A surface made largely of proline and glycine poses an awkward chemical problem. Proline offers a small nonpolar ring and no backbone NH, glycine has no side chain, and so much of the polar chemistry on offer belongs to the main chain. The site considered here, on a cupin domain-containing protein, is such a surface, with some valines, leucines and charged residues scattered across its loops, strands and helix.

The target sequence is: MSTGGAVVVRAAGEGRGFAIGPDRVVVKGATAHDGDGFSVIEYEGAAGAPGPPLHLHRGFEECWYILEGEVDFSLGEEVRRVGTGGFVLVPRDAPHTFRVAGGAPARWLGVFSPAGGLGLIEELGEILPADGPPDVEKVKALFARYQTEVVGGPIV

The starting design, a 67-residue minibinder that meets the target with two helices, is: MKKMSKEELKEEYDEAKEEFKKAYEKYKEVSKKAKENGANPEEIAELVDKMLSLFARLYYLALLLRR

Here is the predicted structure of the unmutated complex.
Amino acid sequence: MSTGGAVVVRAAGEGRGFAIGPDRVVVKGATAHDGDGFSVIEYEGAAGAPGPPLHLHRGFEECWYILEGEVDFSLGEEVRRVGTGGFVLVPRDAPHTFRVAGGAPARWLGVFSPAGGLGLIEELGEILPADGPPDVEKVKALFARYQTEVVGGPIV
Amino acid sequence: MKKMSKEELKEEYDEAKEEFKKAYEKYKEVSKKAKENGANPEEIAELVDKMLSLFARLYYLALLLRR
């Protein structure tokens, strides 16, 4: 087992940044042991940007804390609008999807457990284009690596 | 290359959404049978591929509609 890592302290906005299509992500940090720990991002969803299809993860779980703006969050049949201070917990195997709402960008803290769930977000940044369709074979392979299954459509 | 109006893009988006819904209903049907009677891996894989292709189309149409 490698070391558990150093203490991480970041000022507002600091961290490793990248794009996912029209969206922006900043990685705040991760703690990790084999199959343990958690990872944390700050996500900024662009106004009017497409959301993912309804999906579930068998290998990790996540929570969201809304910092600014509004997000529509779907559990399949129900869509809930969540604003600043709102919280979402998505257990493993739970269908979910989202879309930025209200005509403005939204920002939220995202936490993944175990920490390796961050990998899905990082690889999405590598394969989702800002201005064209995604490569279906790359998306399929990525979802398989992260035990992620599509089980419905995106919020429209 | 043909430019589409916002109205035309919305029609295409709505059509793709309906196609996705049909594929998803079929996927649910096939998945239920697989749990009961054993999987047909090829049929499940084809439906997943169909759903991912439709997602890619919906993603792109949504990007065009936000412009």

All structures and binding outcomes here are computed predictions, with nothing measured in the laboratory. Each mutant is made from the running best, initially the starting design, and every substitution is in the binder.

The first mutant carries A56D, on helix 2, where the alanine rests against target P134. Versus the running best, this variant is probably a far weaker binder. The model cannot place it on the target with confidence, so there are no new contacts to read. A likely reason is that a carboxylate pressed against a proline ring gives up water and receives no polar partner in exchange. A56 stays.

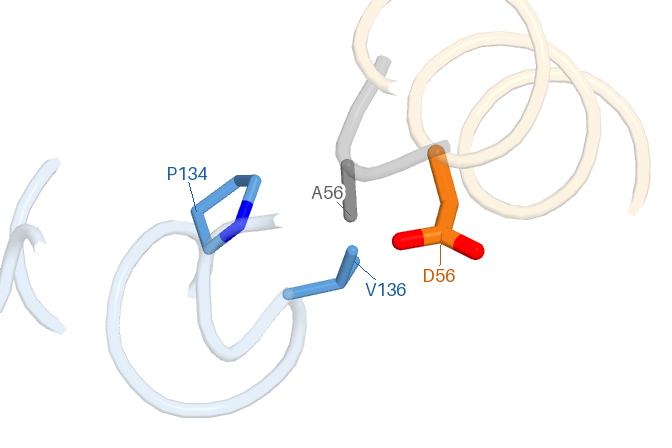
Binder A56D beside target P134 and V136, with the old side chain gray, the new one orange and target residues blue. In every panel, a dashed line is a polar contact in that particular model; the text goes by what most predictions agree on, which may be fewer bonds.

Y27H changes a helix 1 tyrosine that only grazes target V150. In the model, it renders the binder no more or less sticky toward the target. The histidine lies against target V151, and binder Y59 picks up target P22, but these additions seem to be worth little. The substitution is not kept.

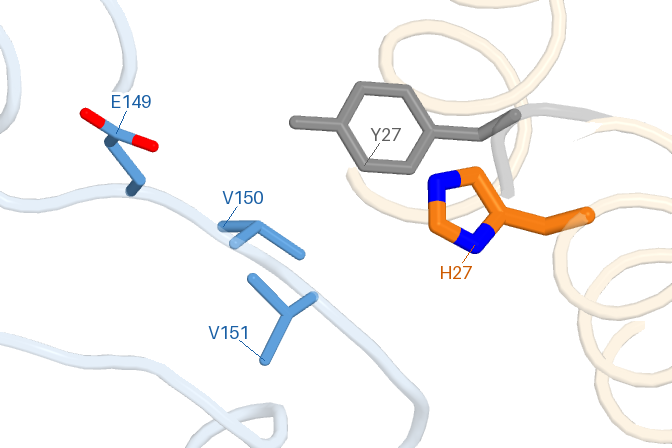
Binder Y27H with target E149, V150 and V151.

Y24M and A62L come together. Binder Y24 lies against target V151 and G152 and hydrogen bonds to the V151 backbone, while binder A62 touches target P50. Set against the running best for predicted binding, the pair earns a tie. The methionine finds no lasting contact, and the leucine still meets P50. The tyrosine's hydrogen bond may be dispensable, unless the leucine makes up for its loss. Neither is carried forward.

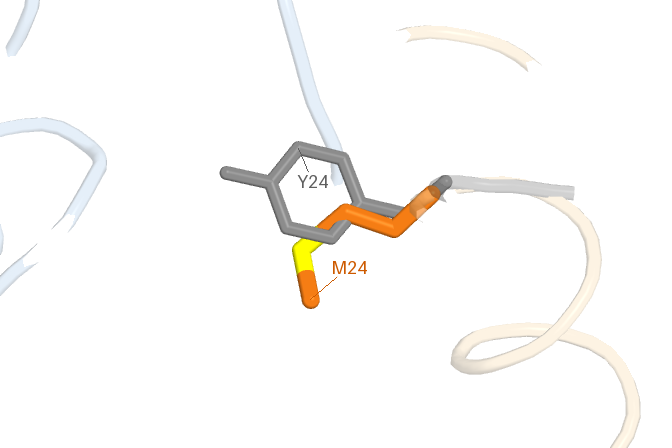
Binder Y24M, with the old binder laid onto the new pose and no target residue near enough to draw.

R66P replaces a helix 2 arginine that touches target G48 and hydrogen bonds to the backbone of target A47. I'd call it neutral for predicted binding. The proline makes no steady contact, which suggests that the arginine contributes little. Proline usually disrupts helices, but this close to the chain's end there may be little to disrupt. The starting design remains the running best.

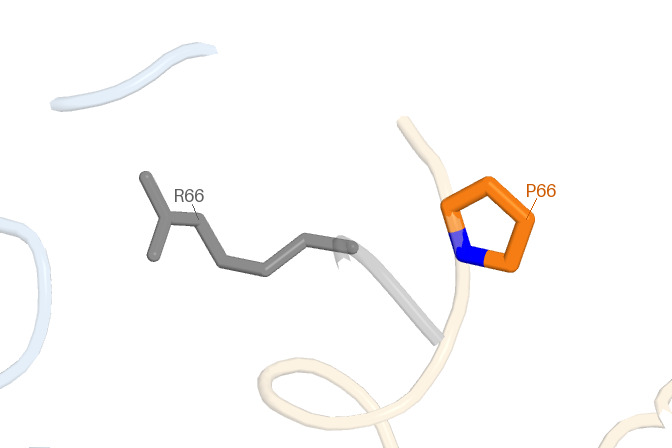
Binder R66P, with the old binder superimposed on the new pose and no target residue within drawing range.

The next mutant combines Y27F, at the tyrosine that grazes target V150, with Y60Q, at a helix 2 tyrosine lying over target G132 and P133. Versus the running best, it is probably the stronger binder. F27 settles against target V151, and Q60 keeps both of its predecessor's contacts. Elsewhere, binder Y13 gains a hydrogen bond to target R99, binder Y59 reaches target P129, and binder L63 reaches target D131. A plain phenyl ring should suit a valine, but the benefit cannot be assigned to either substitution alone. Both enter the running best.

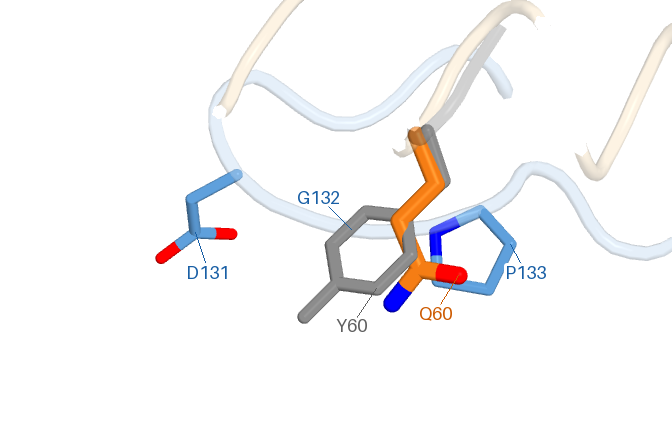
Binder Y60Q beside target D131, G132 and P133.

F27V shrinks the ring that touches target V151, and D49Q removes the helix 2 charge that forms a salt bridge with target K140. Together they are predicted to render the binder far less sticky. No reliable bound arrangement emerges. Losing nonpolar reach on one helix and a charge pair on the other could explain this, though their shares are unknown. F27 and D49 stay.

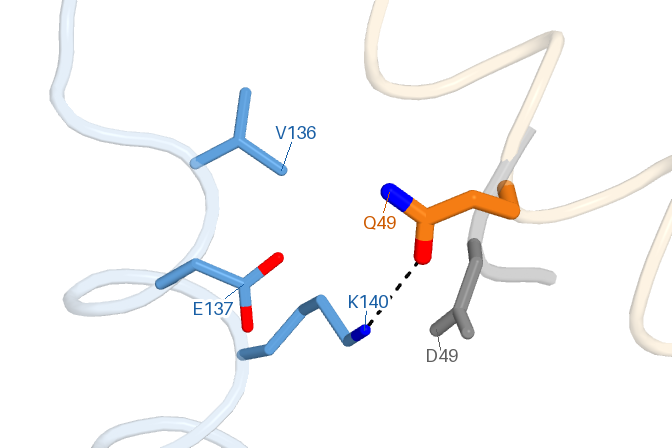
Binder D49Q with target V136, E137 and K140.

K28A is paired with Y59D. Binder K28, on helix 1, forms a salt bridge with target E77. Binder Y59, on helix 2, sits among target P50, L128, P129 and P134 and hydrogen bonds to the P129 backbone. In predicted binding, the advantage goes to the running best by a wide margin. The mutant has no trustworthy pose. A short, charged aspartate is probably a poor match for three prolines and a leucine, and the missing salt bridge may add to the cost. Both substitutions are dropped.

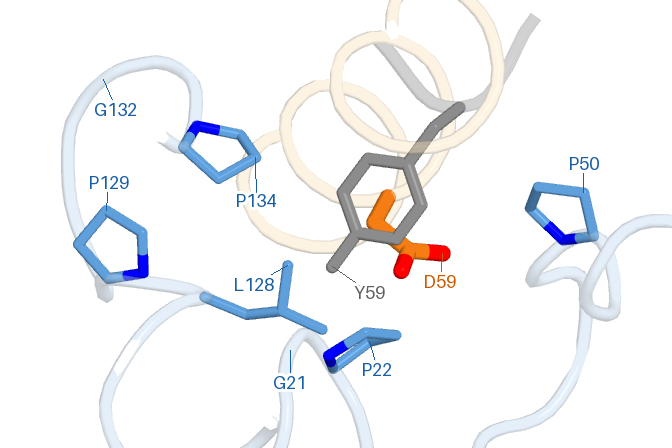
Binder Y59D among target residues including P50, L128, P129 and P134.

F55W and R66M both fall on helix 2, where the phenylalanine touches target P52 and P53 and the arginine meets target A47 and G48. I'd call this pair a big winner for predicted binding. W55 keeps both prolines, extends to target P134, V139 and P154, and hydrogen bonds to the backbone of target G51. M66 lies along target P22, G48 and A49, and binder L52 gains target V136. Tryptophan plausibly suits this site because it offers a broad face to proline rings and an NH to a backbone carbonyl. This comparison cannot divide the credit, and both substitutions join the running best.

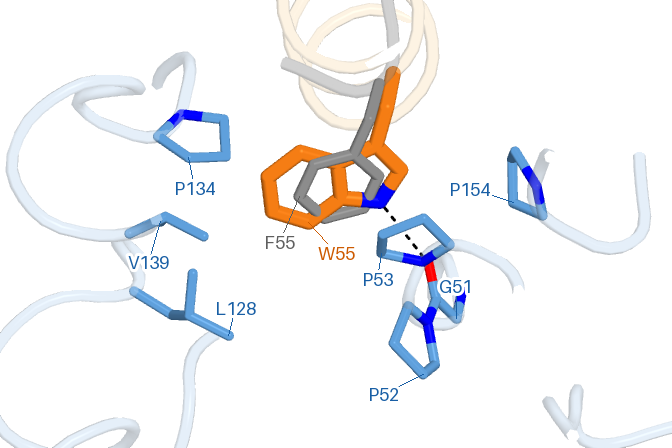
Binder F55W with target G51, P52, P53, L128, P134, V139 and P154.

K17P alters a helix 1 lysine that leans on target V156, while Y59V alters the tyrosine held among target P50, L128, P129 and P134. Versus the running best, the variant is probably much the weaker binder. P17 still touches V156, but V59 keeps only P50 and P134 and makes no hydrogen bond. Other contacts rearrange: binder Y13 loses target V156, for example, while binder Y24 gains target L54 and V151. Valine seems too short for its surroundings, and proline may also distort helix 1. Neither is kept.

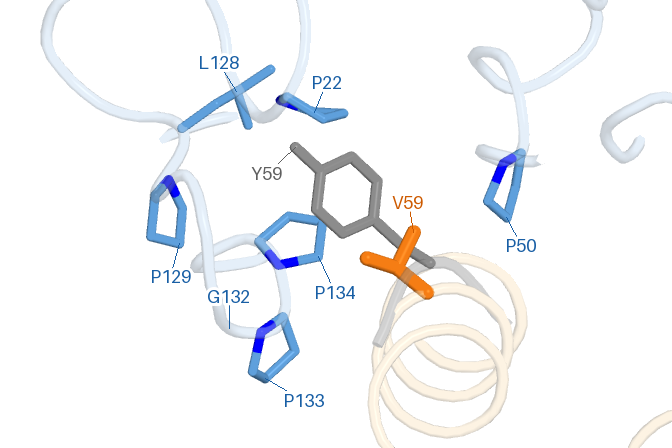
Binder Y59V with target residues including P50, L128, P129 and P134.

Y13F arrives with M66Y. Binder Y13, on helix 1, hydrogen bonds to target R99 and touches target V156, and binder M66 covers target P22, G48 and A49. As modelled, the pair makes the binder much less sticky. F13 keeps V156 but has no hydroxyl for R99, Y66 retains only G48, and binder Y59 loses its packing against target L128 and P129. A rigid ring may follow this loop less well than flexible methionine, although the lost hydrogen bond could matter too. The running best is unchanged.

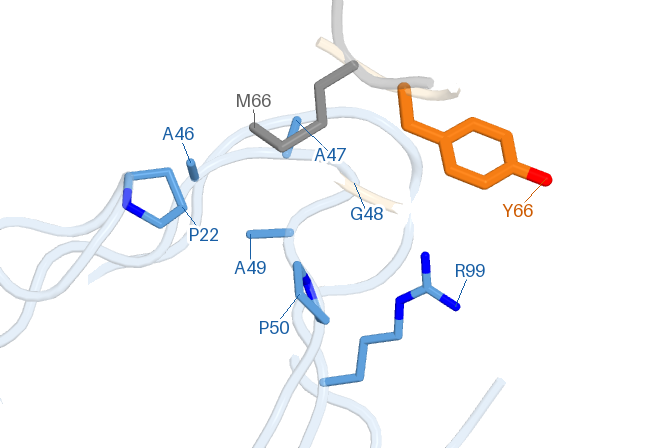
Binder M66Y beside target P22, A46 through P50, and R99.

A62G removes the methyl group that touches target P50. Against the running best, predicted binding is a tie. The glycine only brushes P50, and binder Y59 loses both its packing and its hydrogen bond with target P129. Apparently neither the methyl nor that particular bond is essential, a reminder that a visible contact need not be a valuable one. A62 is retained.

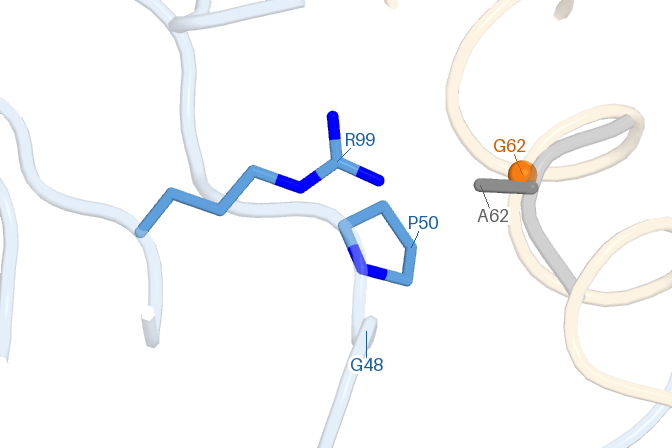
Binder A62G with target G48, P50 and R99.

M66A trims the side chain lying along target P22, G48 and A49. I'd call it a loser for predicted binding. The alanine makes only glancing contact with target A47 and G48. Because this substitution comes alone, it supports a contribution from methionine itself, probably through its nonpolar reach. M66 stays.

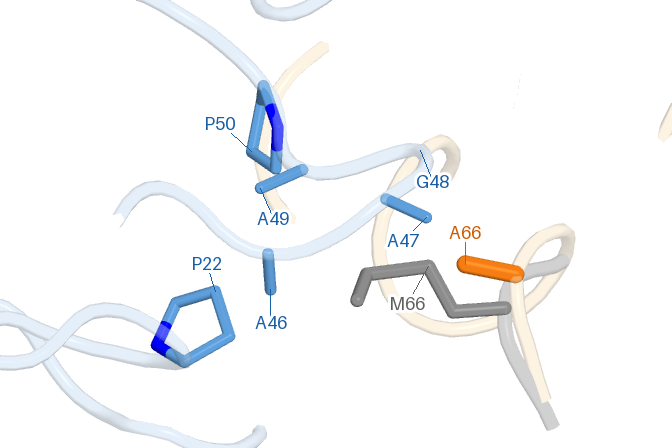
Binder M66A beside target P22 and A46 through P50.

Y24F and L63F change a tyrosine that now touches target G152 and a helix 2 leucine that sits among target P22, P50, A130 and D131. Versus the running best, this mutant probably binds far more weakly. F24 keeps G152, while F63 loses P50 but holds the other three. Binder Y59 also parts from target P129, but the same loss is tolerated with A62G, so the contacts do not fully explain so large a drop. The bulkier ring at 63 may fit poorly between the loops. Both are set aside.

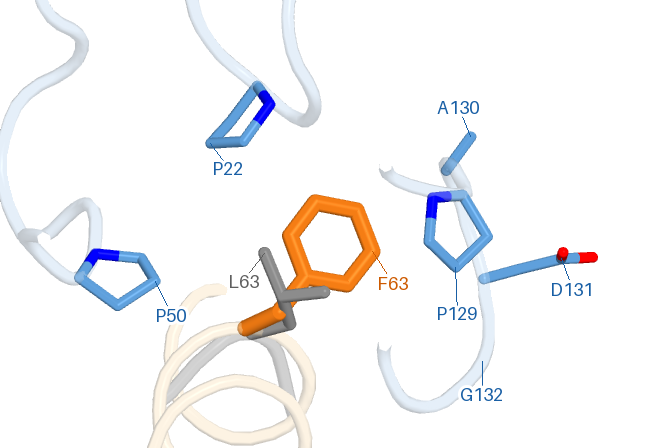
Binder L63F among target P22, P50 and P129 through G132.

Y59Q changes only the tyrosine that contacts target P50, L128, P129 and P134. The prediction is a binder far less sticky toward the target. The glutamine touches target P22 and L128 and hydrogen bonds to the P50 backbone, but the whole binder shifts. Its Y13 and K17 leave target V156 and the bond to target R99 breaks, while binder F20 and Y24 find new contacts. The aromatic ring probably helps to seat the binder in a way that a replacement hydrogen bond cannot. Y59 stays.

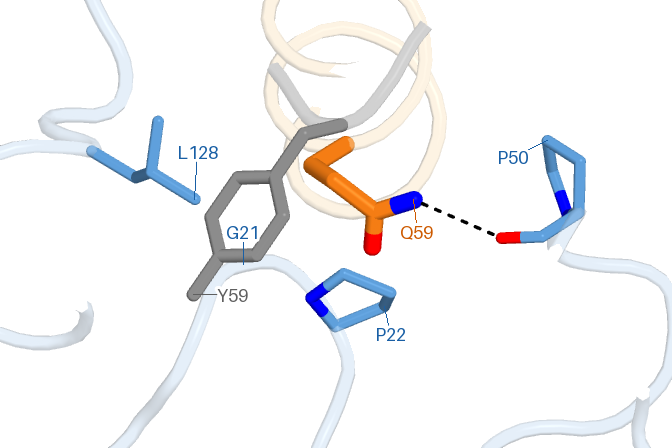
Binder Y59Q with target G21, P22, P50 and L128, the old binder laid onto the new pose.

Y13F and K17L alter two helix 1 residues that touch target V156, the tyrosine also bonding to target R99. On computed binding, the advantage lies with the running best. Both new side chains still meet V156, but the R99 bond is gone. Binder F27, K28 and L58 also lose target V151, E77 and V156, respectively. Both mutants containing Y13F fare worse, which hints that the hydroxyl matters, though neither isolates it. The pair is not adopted.

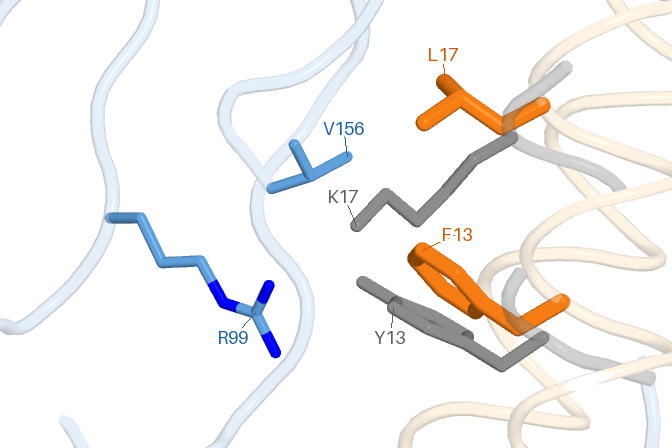
Binder Y13F and K17L with target R99 and V156.

F27M and A62L replace the ring on target V151 and the methyl on target P50. I'd call the combination a loser for modelled binding. M27 scarcely reaches V151, while L62 touches both P50 and target R99. Binder Y13 loses its bond to R99, and binder L58 loses target V156. Since A62L was part of an earlier tie, the lost ring is a suspect, but the leucine may also disturb an R99 bond that the earlier design lacked. Neither is kept.

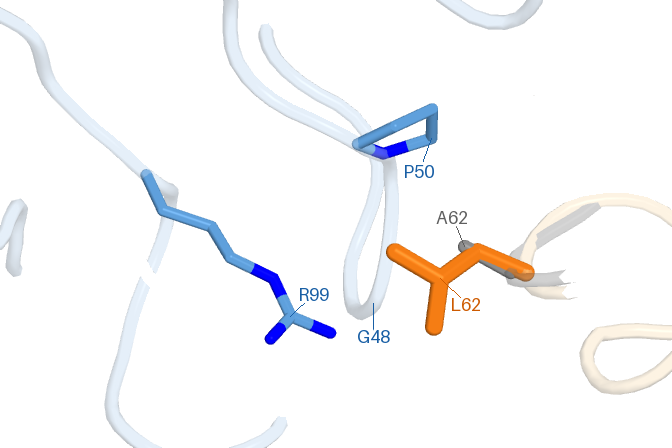
Binder A62L with target G48, P50 and R99.

F20Q replaces a helix 1 phenylalanine lying across target G152, G153 and P154. Versus the running best, the variant is probably the stronger binder. Q20 keeps G153 and P154, while binder Y24 gains target L54 and binder W55 gains target L128. A slimmer, polar side chain may suit this stretch of exposed backbone and let nearby rings settle closer. The substitution is carried forward.

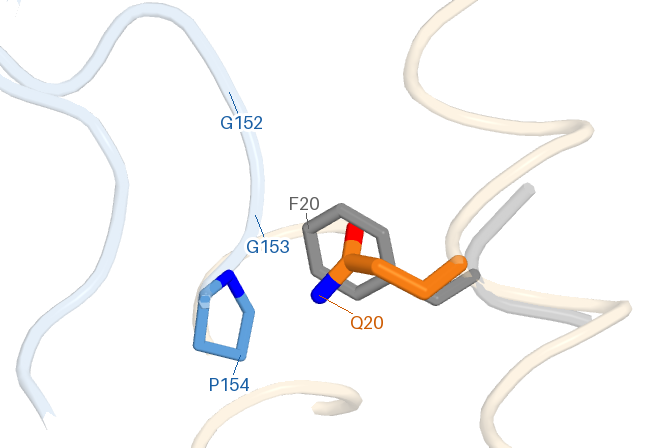
Binder F20Q with target G152, G153 and P154.

The overall best design carries F20Q, Y27F, F55W, Y60Q and R66M. It is predicted to bind far better than the starting design, and its interface is modelled with confidence.

Its sequence is: MKKMSKEELKEEYDEAKEEQKKAYEKFKEVSKKAKENGANPEEIAELVDKMLSLWARLYQLALLLMR

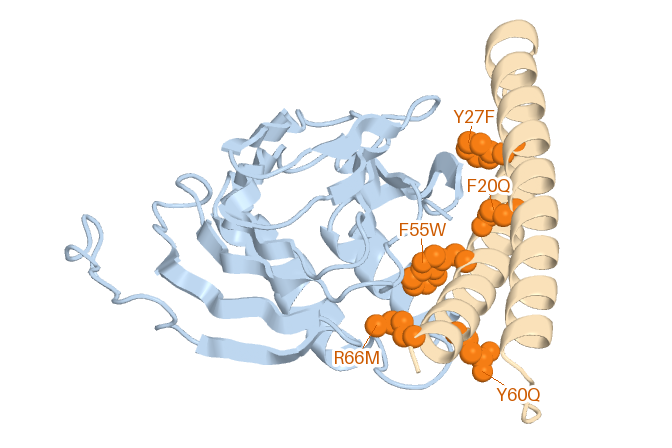
The whole final complex, with the target pale blue, the binder pale orange and the side chains that differ from the start shown as orange spheres.

For this target, the predictions favor a helix 2 that fits aromatic rings among the prolines. Binder W55, introduced together with M66, spans several target prolines and bonds to the backbone of target G51. Binder Y59 sits among target P50, L128, P129 and P134, and every mutant that replaces it fares far worse. Around these, the favored binder residues are a small alanine at 56, leucine at 63 and a long, flexible methionine at 66. Position 60 accommodates glutamine, and 62 accepts alanine or glycine.

On helix 1, the predictions favor glutamine over phenylalanine at 20. With less certainty, because the evidence comes from paired substitutions, they also favor phenylalanine at 27 against target V151, tyrosine at 13 for target R99, and the salt bridges from binder K28 and, on helix 2, D49 to target E77 and K140. They argue against aspartate facing the target's prolines and against giving up the ring at 59, and more tentatively against aromatic bulk at 63 or 66 and proline within helix 1.